Shaping an antibody Fv against a BolA-like protein

A glycine-rich loop gives a binder few side chains to grip, so recognition there has to rely largely on backbone. This site, on a BolA-like protein from Pentapetalae, sets such a loop beside a methionine, exposed strands and a charged N-terminal stretch. The problem is to satisfy backbone, nonpolar surface and charges together. All structures and effects described here are computed, and none is measured.

Target sequence: MKMKEQVESSLRAKLNPSHLEVVDMSGGCGAKFSIVIVTEQFEGKRLLERHRMVNGALAEEMKEIHALSITKALTPEQWKQQQESEKPQAAA

Starting Fv: VH: EVQLVESGGGLVQPGGSLRLSCAASGFTLTNYWMHWVRQAPGKGLEWVASIISRVGYTSYADSVKGRFTISADTSKNTAYLQMNSLRAEDTAVYYCARALGTVTSSGSSSGAFGYWGQGTLVTVSS VL: DIQMTQSPSSLSASVGDRVTITCRASQSIDNYLAWYQQKPGKAPKLLIYSASTLQSGVPSRFSGSRSGTDFTLTISSLQPEDFATYYCQQGYDGWTFGQGTKVEIK

This is the structural model for those sequences.
């Protein structure tokens, strides 16, 4: 199983995200990742704690990963709000 | 239909600068690795730089690191290559390319250059 | 850096010939290997990705295979439009091209 798939599997199993994006910034070898993760489990958690939850979920994978960037760690409501604000202005 | 159109090439003196543009249509630029690949006259293909504008990540070949900057303007669906401190060995046709698969797709399709522009010529000569 | 060693540098062949081009990676790249065709004055065109998957619209006479770090592009019966330069490219750790193989009319 490639590291990207292992990262995705671990995050899905441990954090049950409603939205997950895992980008291999090395191309394909799994040395560097950027993550967008949306889960109800972040409710009531400050950003630093959310990052700790992600790092904790990936404890085994982090032994082999060179770099991890958590680009977004949001609740579903925060994700919905961000998606609404990023839409083009509607003429209606 | 996916299209990539390069522009901005020309004749420049050593030490000069040029900015290349890659206007993209038929897809959303932020979803794909975007690349610049160059080919010196009579020579093979050389990867130059890549960007994932979704996450702001850039990567460069050692031969251009510190002199070239890849960027994107997502509102214009356009990638750029700023080339500074140009040298004679930078003379080449510069191609813009898009990855075959998206930045989030599994598998090796994101590592292949699926679509290419027709190139723009940069000549660095005194 | 992953180096891609492509051979031969050039070859001459006749229409109908079976043509084989090889590319060796300096380390494991899994199946992150693509093949491109380039004709003079034109941009490269993707033929094969993932070592052996044929890109849409590419004739079935083109095929790719992998044995460890050795990769092969085969044209089963060369056609007049196949005279071109071919490149391999790895996309496993960064991006690196082979030096190319020019296929010429005999």
């Amino acid at each position: 199983m490639k590291m990207k798939e292992q990262v995705e599997s671990s995050l899905r199993a441990k954090l049950n995200p409603s939205h997950l994006e895992v980008v291999d910034m090395s191309g394909g070898c799994g040395a560097k990742f950027s993550i967008v993760i949306v889960t109800e489990q972040f409710e009531g958690k400050r950003l630093l704690e959310r990052h700790r939850m992600v790092n904790g979920a990936l404890a085994e994978e982090m032994k082999e990963i060179h770099a991890l960037s958590i680009t977004k760690a949001l609740t579903p409501e925060q994700w919905k709000q961000q998606q609404e604000s990023e839409k083009p202005q509607a003429a209606a | 239909e996916v299209q990539l159109v390069e522009s901005g090439g020309g004749l420049v003196q050593p030490g000069g600068s040029l900015r290349l543009s890659c206007a993209a249509s038929g897809f959303t630029l932020t979803n794909y690795w975007m690349h610049w690949v160059r080919q010196a006259p009579g020579k093979g293909l050389e990867w130059v730089a890549s960007i994932i504008s979704r996450v702001g990540y850039t990567s460069y070949a050692d031969s251009v690191k510190g002199r070239f900057t890849i960027s994107a303007d997502t509102s214009k669906n356009t990638a750029y290559l700023q080339m500074n401190s140009l040298r004679a060995e930078d003379t080449a046709v510069y191609y813009c390319a898009r990855a075959l698969g998206t930045v989030t797709s599994s598998g090796s399709s994101s590592g292949a250059f699926g679509y290419w522009g027709q190139g723009t010529l940069v000549t660095v000569s005194s | 850096d992953i180096q891609m060693t492509q051979s031969p540098s050039s070859l001459s062949a006749s229409v109908g010939d079976r043509v084989t081009i090889t590319c060796r990676a300096s380390q494991s790249i899994d199946n992150y290997l693509a093949w491109y065709q380039q004709k003079p004055g034109k941009a490269p065109k993707l033929l094969i990705y993932s070592a052996s998957t044929l890109q849409s619209g590419v004739p079935s006479r083109f095929s790719g295979s992998r044995s460890g770090t050795d990769f092969t592009l085969t044209i089963s019966s060369l056609q007049p439009e196949d005279f071109a330069t071919y490149y391999c490219q790895q996309g496993y750790d960064g991006w690196t091209f082979g030096q190319g193989t020019k296929v010429e009319i005999k």

The prefixes H: and L: mark the binder's heavy and light chains, and unprefixed residues belong to the target. Numbering is sequential along each chain. Each candidate is made from the incumbent, the best design so far, and compared with it.

At the start, H:W33, H:I52 and H:Y57 gather around M25, H:R54 pairs with E21, and H:V55 and H:V103 lie against strand residues S34 and V23. L:D30 and L:Y32 engage K2, while CDR-L3 follows the loop from S26 to C29.

If H:T104->L + L:G91->R is applied to the binder, predicted binding goes up. In CDR-H3, threonine's backbone hydrogen bond to K4 gives way to leucine packing on E21, whose side chain has a nonpolar stem. In CDR-L3, a glycine that only grazes the loop becomes an arginine hydrogen-bonded to the G27 backbone, though L:Y92 stops packing on G28. Either substitution could supply the gain, and both enter the incumbent.

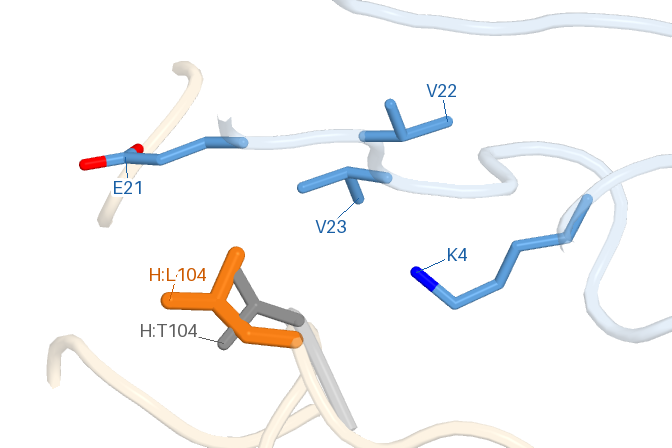
H:T104->L near K4, E21, V22 and V23, with the old side chain gray, the new one orange and target residues blue. Dashes in these pictures mark polar contacts in a single prediction; the description keeps to bonds found in a majority of the models.

The binder bearing H:R54->G + L:Y32->A is predicted to stick far worse than the incumbent. No reliable complex emerges. Glycine cannot keep the CDR-H2 salt bridge to E21, and alanine lacks the CDR-L1 ring that covers K2 and G28, so either loss may be responsible.

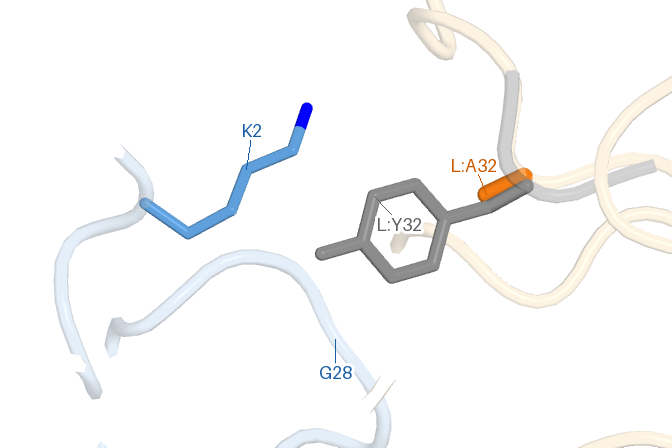
L:Y32->A beside K2 and G28, laid onto the earlier design's pose.

The H:R54->L + H:L104->F + L:Y92->V variant, set against the incumbent, is a much weaker binder in the model. Its placement is uncertain. It removes the charge facing E21, enlarges the leucine packed on that same glutamate, and shortens the tyrosine lying on C29. These effects cannot be separated here.

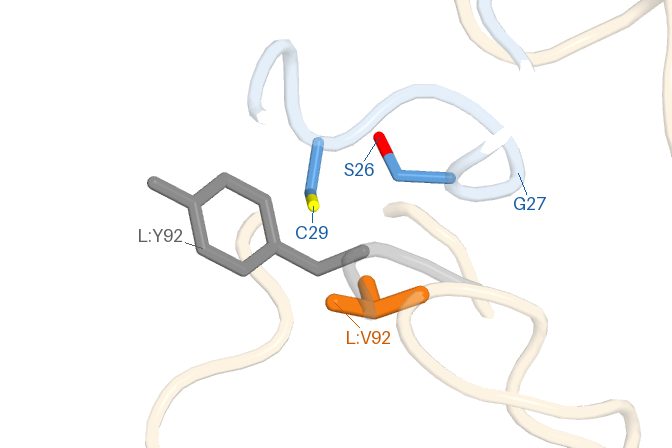
L:Y92->V with target residues S26, G27 and C29.

Within the binder, H:S105->E + H:G107->S + L:Y32->F increases predicted affinity. H:S107 hydrogen-bonds to helix residue E5, where glycine made no lasting contact. L:F32 keeps the packing on K2 and G28 without a hydroxyl, while H:E105 gives up serine's faint touch on K4 and finds no steady partner. Elsewhere, H:V55 reaches M25 and L:N31 hydrogen-bonds to K2. The new polar contacts plausibly help, though no substitution is isolated, and all three join the incumbent.

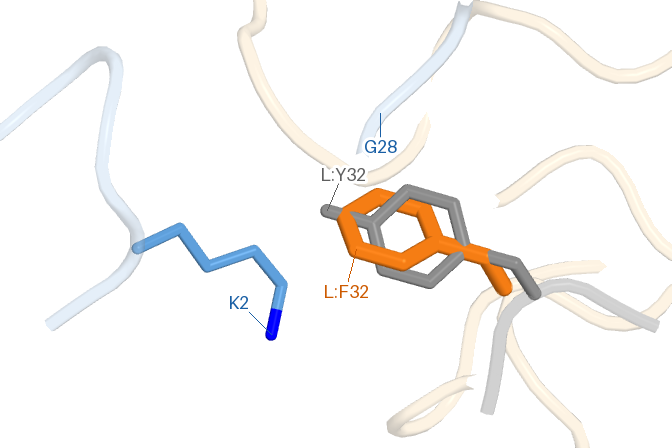
L:Y32->F beside K2 and G28.

With H:W33->D + L:D30->S applied, computed binding falls sharply. The model cannot settle on a pose. Aspartate is a poor replacement for the CDR-H1 indole against nonpolar M25, and serine cannot form a salt bridge with K2. Both could hurt.

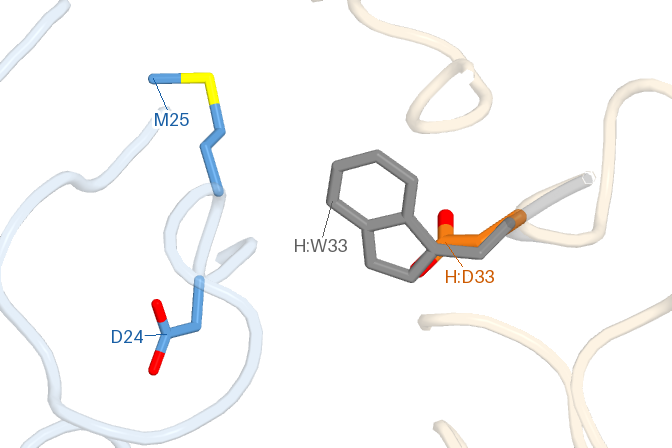
H:W33->D near D24 and M25, laid onto the earlier design's pose.

The binder bearing L:F32->Y + L:R91->Y is expected to stick about as well as the incumbent. L:Y91 only brushes the loop, giving up arginine's hydrogen bonds to G27 and G28. However, L:Y32 bonds to the G28 backbone, H:S107 switches from E5 to the G27 backbone, and L:Y92 packs on G28 again. K2 loses its contacts with L:N31 and the L:32 ring. Gains seem to offset losses, and the incumbent stays.

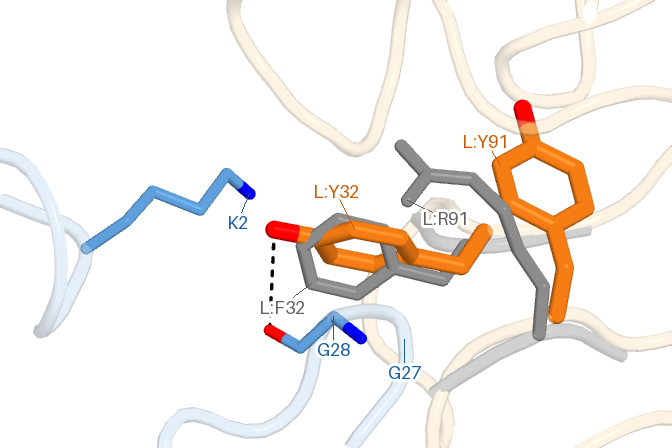
L:F32->Y + L:R91->Y with K2, G27 and G28.

The H:L104->D + L:R91->Y variant is predicted to be a far weaker binder than the incumbent. It has no dependable pose. Aspartate puts negative charge where leucine packs on E21, making repulsion a reasonable suspect. L:Y91 also removes the arginine that bonds to the loop, and this time there is no L:Y32 to compensate.

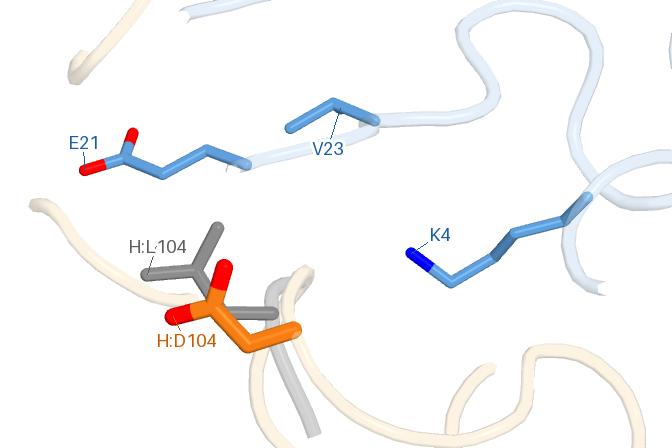
H:L104->D near K4, E21 and V23, laid onto the earlier design's pose.

The H:Y57->Q + L:F32->L change leaves modelled affinity essentially unaltered. Glutamine still packs on M25 but lacks tyrosine's hydrogen bond to K32, and leucine covers G28 but not K2. L:W95 settles against G27 as L:G94 loses its backbone bond to S26. Neither replaced ring appears indispensable, but the incumbent is retained.

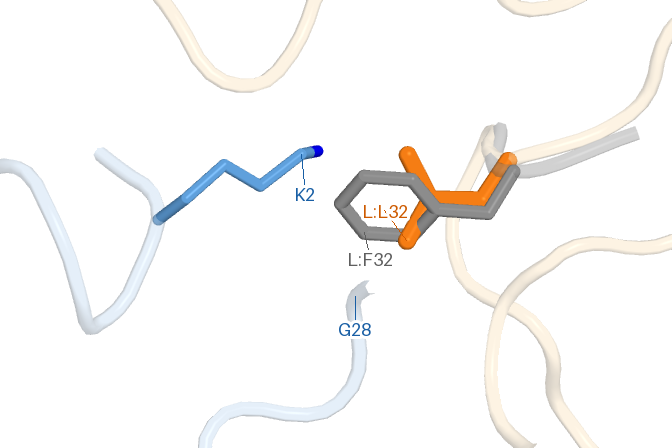
L:F32->L beside K2 and G28.

If H:Y57->W + L:F32->Y + L:R91->D is applied, predicted binding drops steeply. No trustworthy arrangement is found. Tryptophan adds bulk at M25 and K32, and aspartate cannot donate arginine's side-chain hydrogen bond to the G27 backbone. Since L:Y32 has been tolerated before, suspicion falls mainly on the other two substitutions.

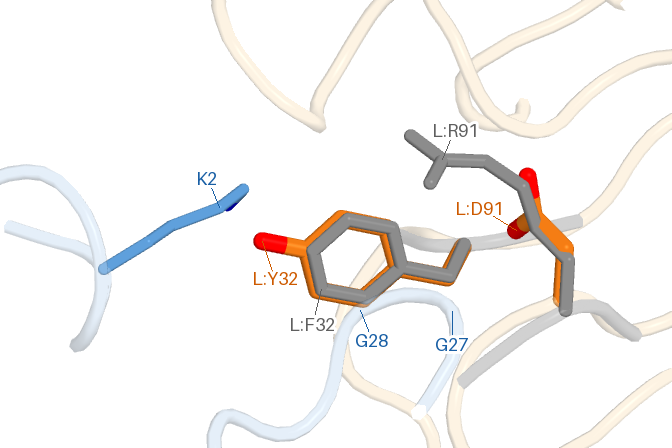
L:F32->Y + L:R91->D with K2, G27 and G28, laid onto the earlier design's pose.

The binder bearing H:S107->T + L:D30->F + L:Y92->W is computed to stick much less well than the incumbent. Its position on the target is unresolved. Threonine adds a methyl beside the bond to E5, phenylalanine removes the charge facing K2, and tryptophan enlarges the ring on C29. Crowding, lost charge or both could be at work.

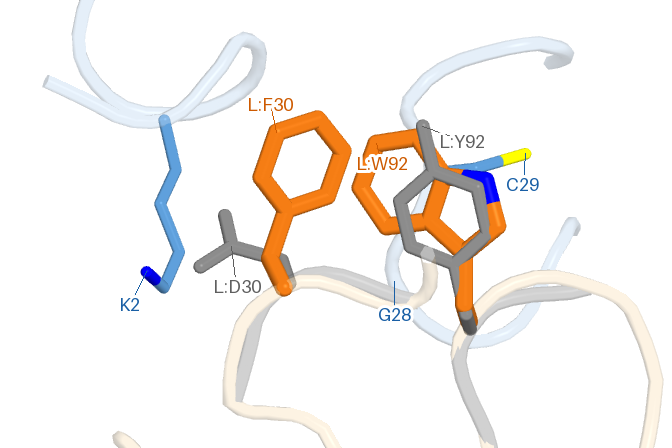
L:Y92->W + L:D30->F with K2, G28 and C29, laid onto the earlier design's pose.

The L:Y92->V variant, set against the incumbent, is a far weaker predicted binder. Valine still packs on C29, but the backbone hydrogen bonds to G28 and C29 disappear. So do the contacts of L:D93 with C29, H:S107 with E5 and L:N31 with K2. Tyrosine may hold CDR-L3 in register with the target loop, which shows how a side chain can matter to bonds made by the backbone.

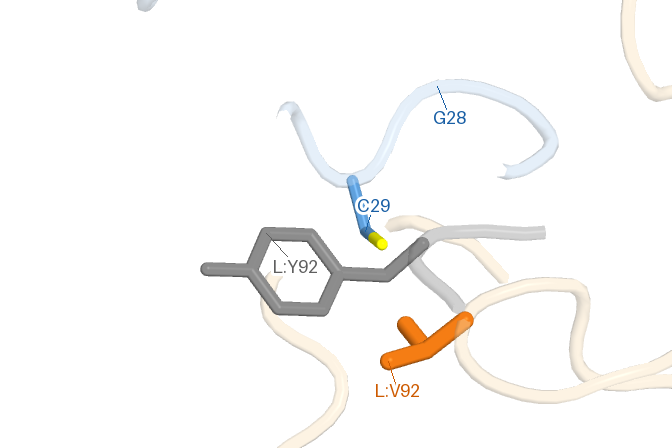
L:Y92->V beside G28 and C29.

Within the binder, L:D30->N decreases predicted affinity. Aspartate packs on K2 and forms a salt bridge with it, whereas asparagine hardly reaches it. The H:S107 bond to E5 also goes. Because the two side chains are nearly the same size, the missing charge is the likely cause.

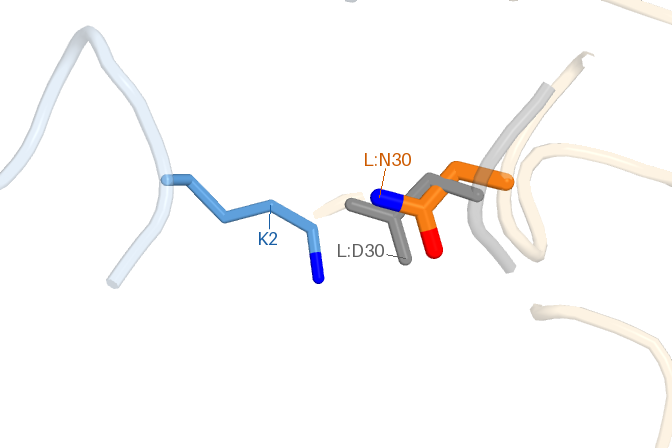
L:D30->N facing K2.

If L:N31->G + L:Y92->A + L:W95->Y is applied, binding is expected to go down greatly. The model offers no convincing complex. Glycine removes the amide bonded to K2, alanine removes the ring on C29, and tyrosine replaces a tryptophan that only skims G27. The L:92 change is a natural suspect after the valine result, but is not isolated.

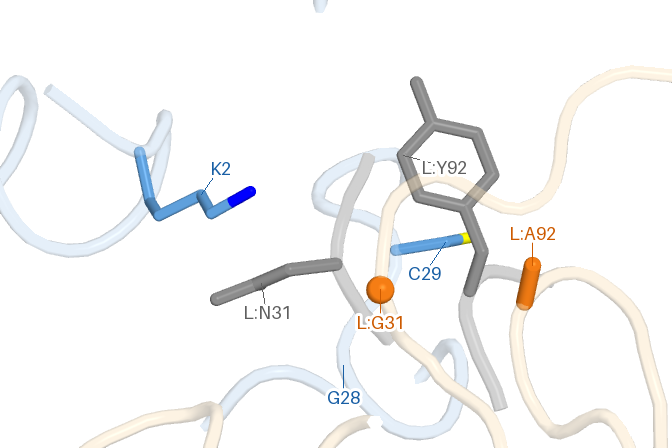
L:Y92->A + L:N31->G with K2, G28 and C29.

The binder bearing H:V55->T + L:F32->Q is predicted to stick far worse than the incumbent. It yields no well-defined pose. Threonine puts a hydroxyl where valine packs among V23, M25 and S34, and glutamine replaces the ring over K2 and G28 with an amide. Added polarity at either packing site could be costly.

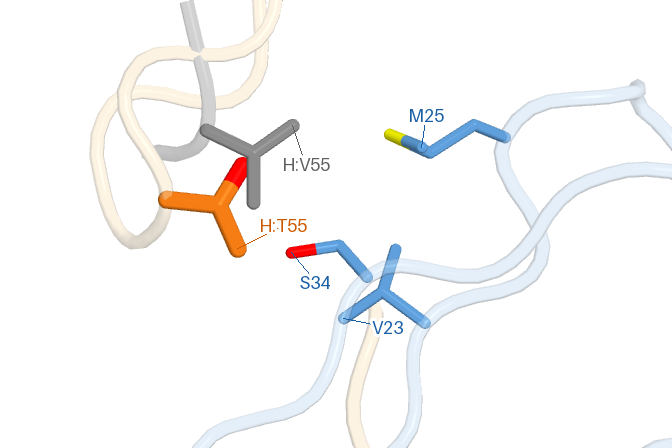
H:V55->T among V23, M25 and S34.

The L:D30->Y variant is modelled as a much weaker binder than the incumbent. Tyrosine makes no stable target contact, so the K2 salt bridge goes unreplaced. H:V55 also leaves M25, and the bonds from H:S107 to E5 and L:N31 to K2 vanish. The penalty exceeds asparagine's, suggesting that bulk compounds the loss of charge.

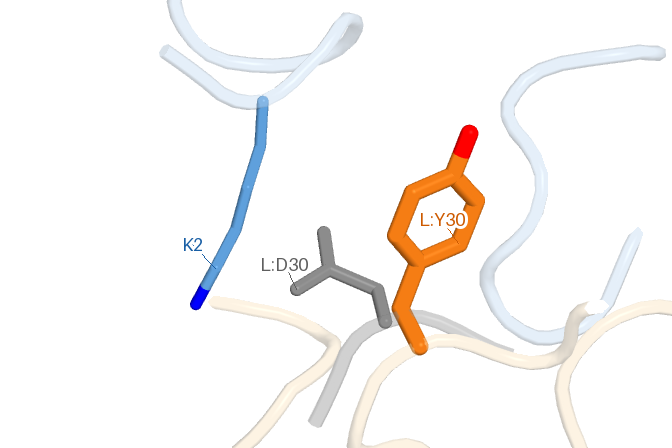
L:D30->Y near K2.

The H:S110->Q change increases the binder's computed affinity. Serine at this CDR-H3 position has no steady contact, and the longer glutamine just reaches K4 on the helix. So faint a contact does not explain the gain. This candidate becomes the incumbent.

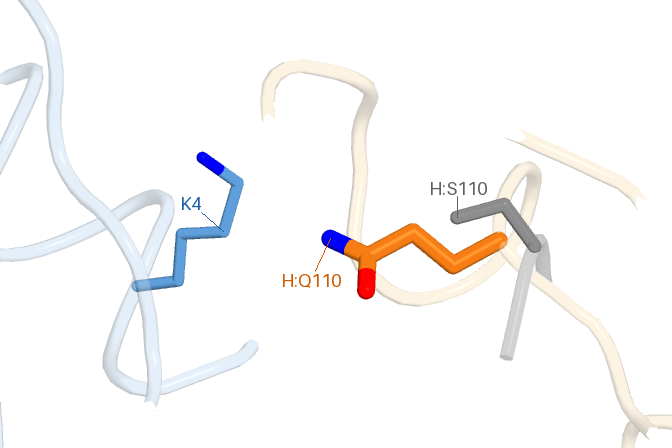
H:S110->Q near K4.

With H:W33->F + H:S107->G applied, predicted binding goes down by a wide margin. Phenylalanine still packs on M25 and adds G27. Glycine, however, loses serine's hydrogen bonds to E5 and scarcely touches K2, on which serine packs in the incumbent. The L:D30 and L:N31 links to K2 and the H:Y57 bond to K32 also break. A weakened grip on the N-terminal stretch may be responsible, though the smaller ring could contribute.

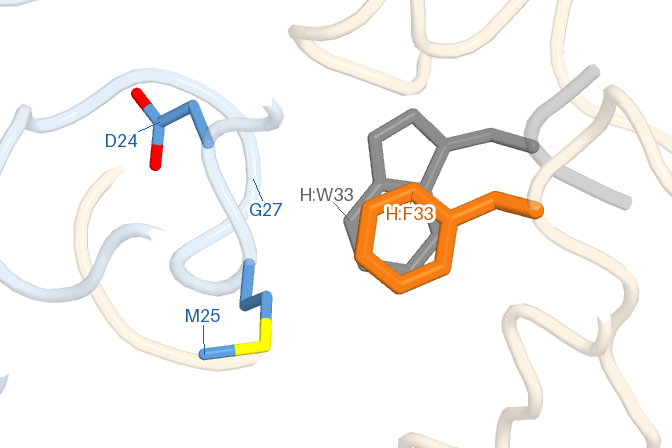
H:W33->F with D24, M25 and G27.

The binder bearing H:L104->K + L:D93->S is expected to stick far less well than the incumbent. Lysine packs on E21 as leucine does, but forms no salt bridge despite its opposite charge. Serine only grazes S26 and C29, whereas aspartate packs on C29. H:V55 also loses V23, and H:S107 loses its packing on K2 and its side-chain bond to E5. Either substitution might shift the fit, and neither is kept.

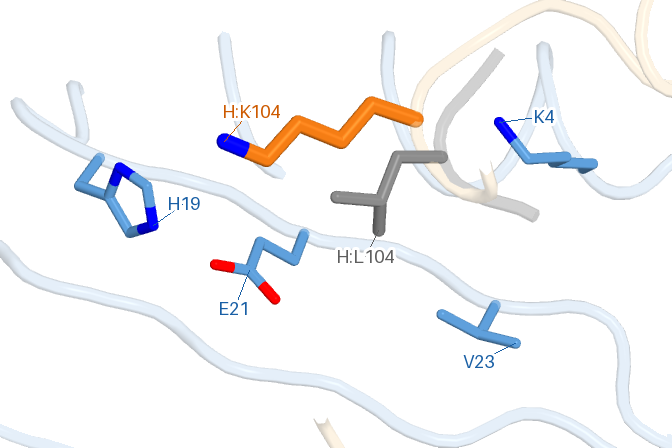
H:L104->K among K4, H19, E21 and V23.

The best design overall carries H:T104->L + H:S105->E + H:G107->S + H:S110->Q + L:Y32->F + L:G91->R. It is predicted to bind far better than the starting Fv, with a confidently modelled interface.

Final Fv: VH: EVQLVESGGGLVQPGGSLRLSCAASGFTLTNYWMHWVRQAPGKGLEWVASIISRVGYTSYADSVKGRFTISADTSKNTAYLQMNSLRAEDTAVYYCARALGTVLESSSSQGAFGYWGQGTLVTVSS VL: DIQMTQSPSSLSASVGDRVTITCRASQSIDNFLAWYQQKPGKAPKLLIYSASTLQSGVPSRFSGSRSGTDFTLTISSLQPEDFATYYCQQRYDGWTFGQGTKVEIK

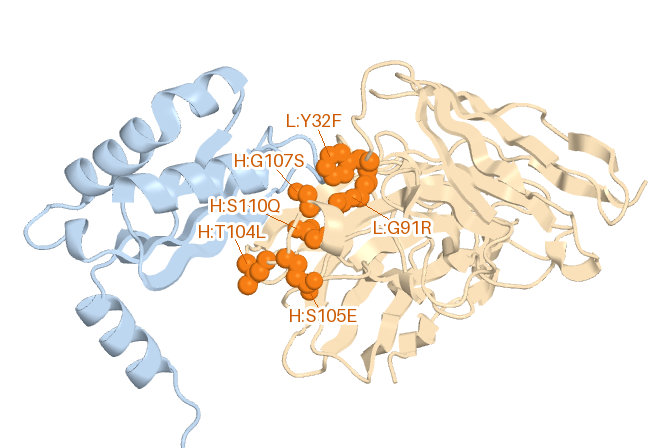
The final complex, with the target pale blue, the binder pale orange and side chains that differ from the start as orange spheres.

The predictions favor a binder that holds the glycine-rich loop and the N-terminal stretch together. The clearest preferences, shown by single substitutions, are aspartate at L:30 against K2, tyrosine at L:92 along G28 and C29, and glutamine over serine at H:110. Grouped substitutions support a small hydrogen-bond donor at H:107 for E5, and a donor for the loop backbone, supplied by L:R91 or alternatively L:Y32. The best design also keeps L:N31 on K2, L:D93 on C29 and L:G94 bonded to S26.

On the strands and M25, the favored arrangement is nonpolar packing from H:W33, H:V55, H:V103 and H:L104, with the positive charge of H:R54 beside E21. There is some latitude at H:57, which accepts glutamine, and L:32, which accepts tyrosine, phenylalanine or leucine in the combinations tried. The predictions argue most directly against neutralizing or enlarging L:D30 and shrinking L:Y92. Less certainly, they disfavor removing H:R54, placing charge at H:104, putting acids at H:33 or L:91, and adding polar groups at H:55.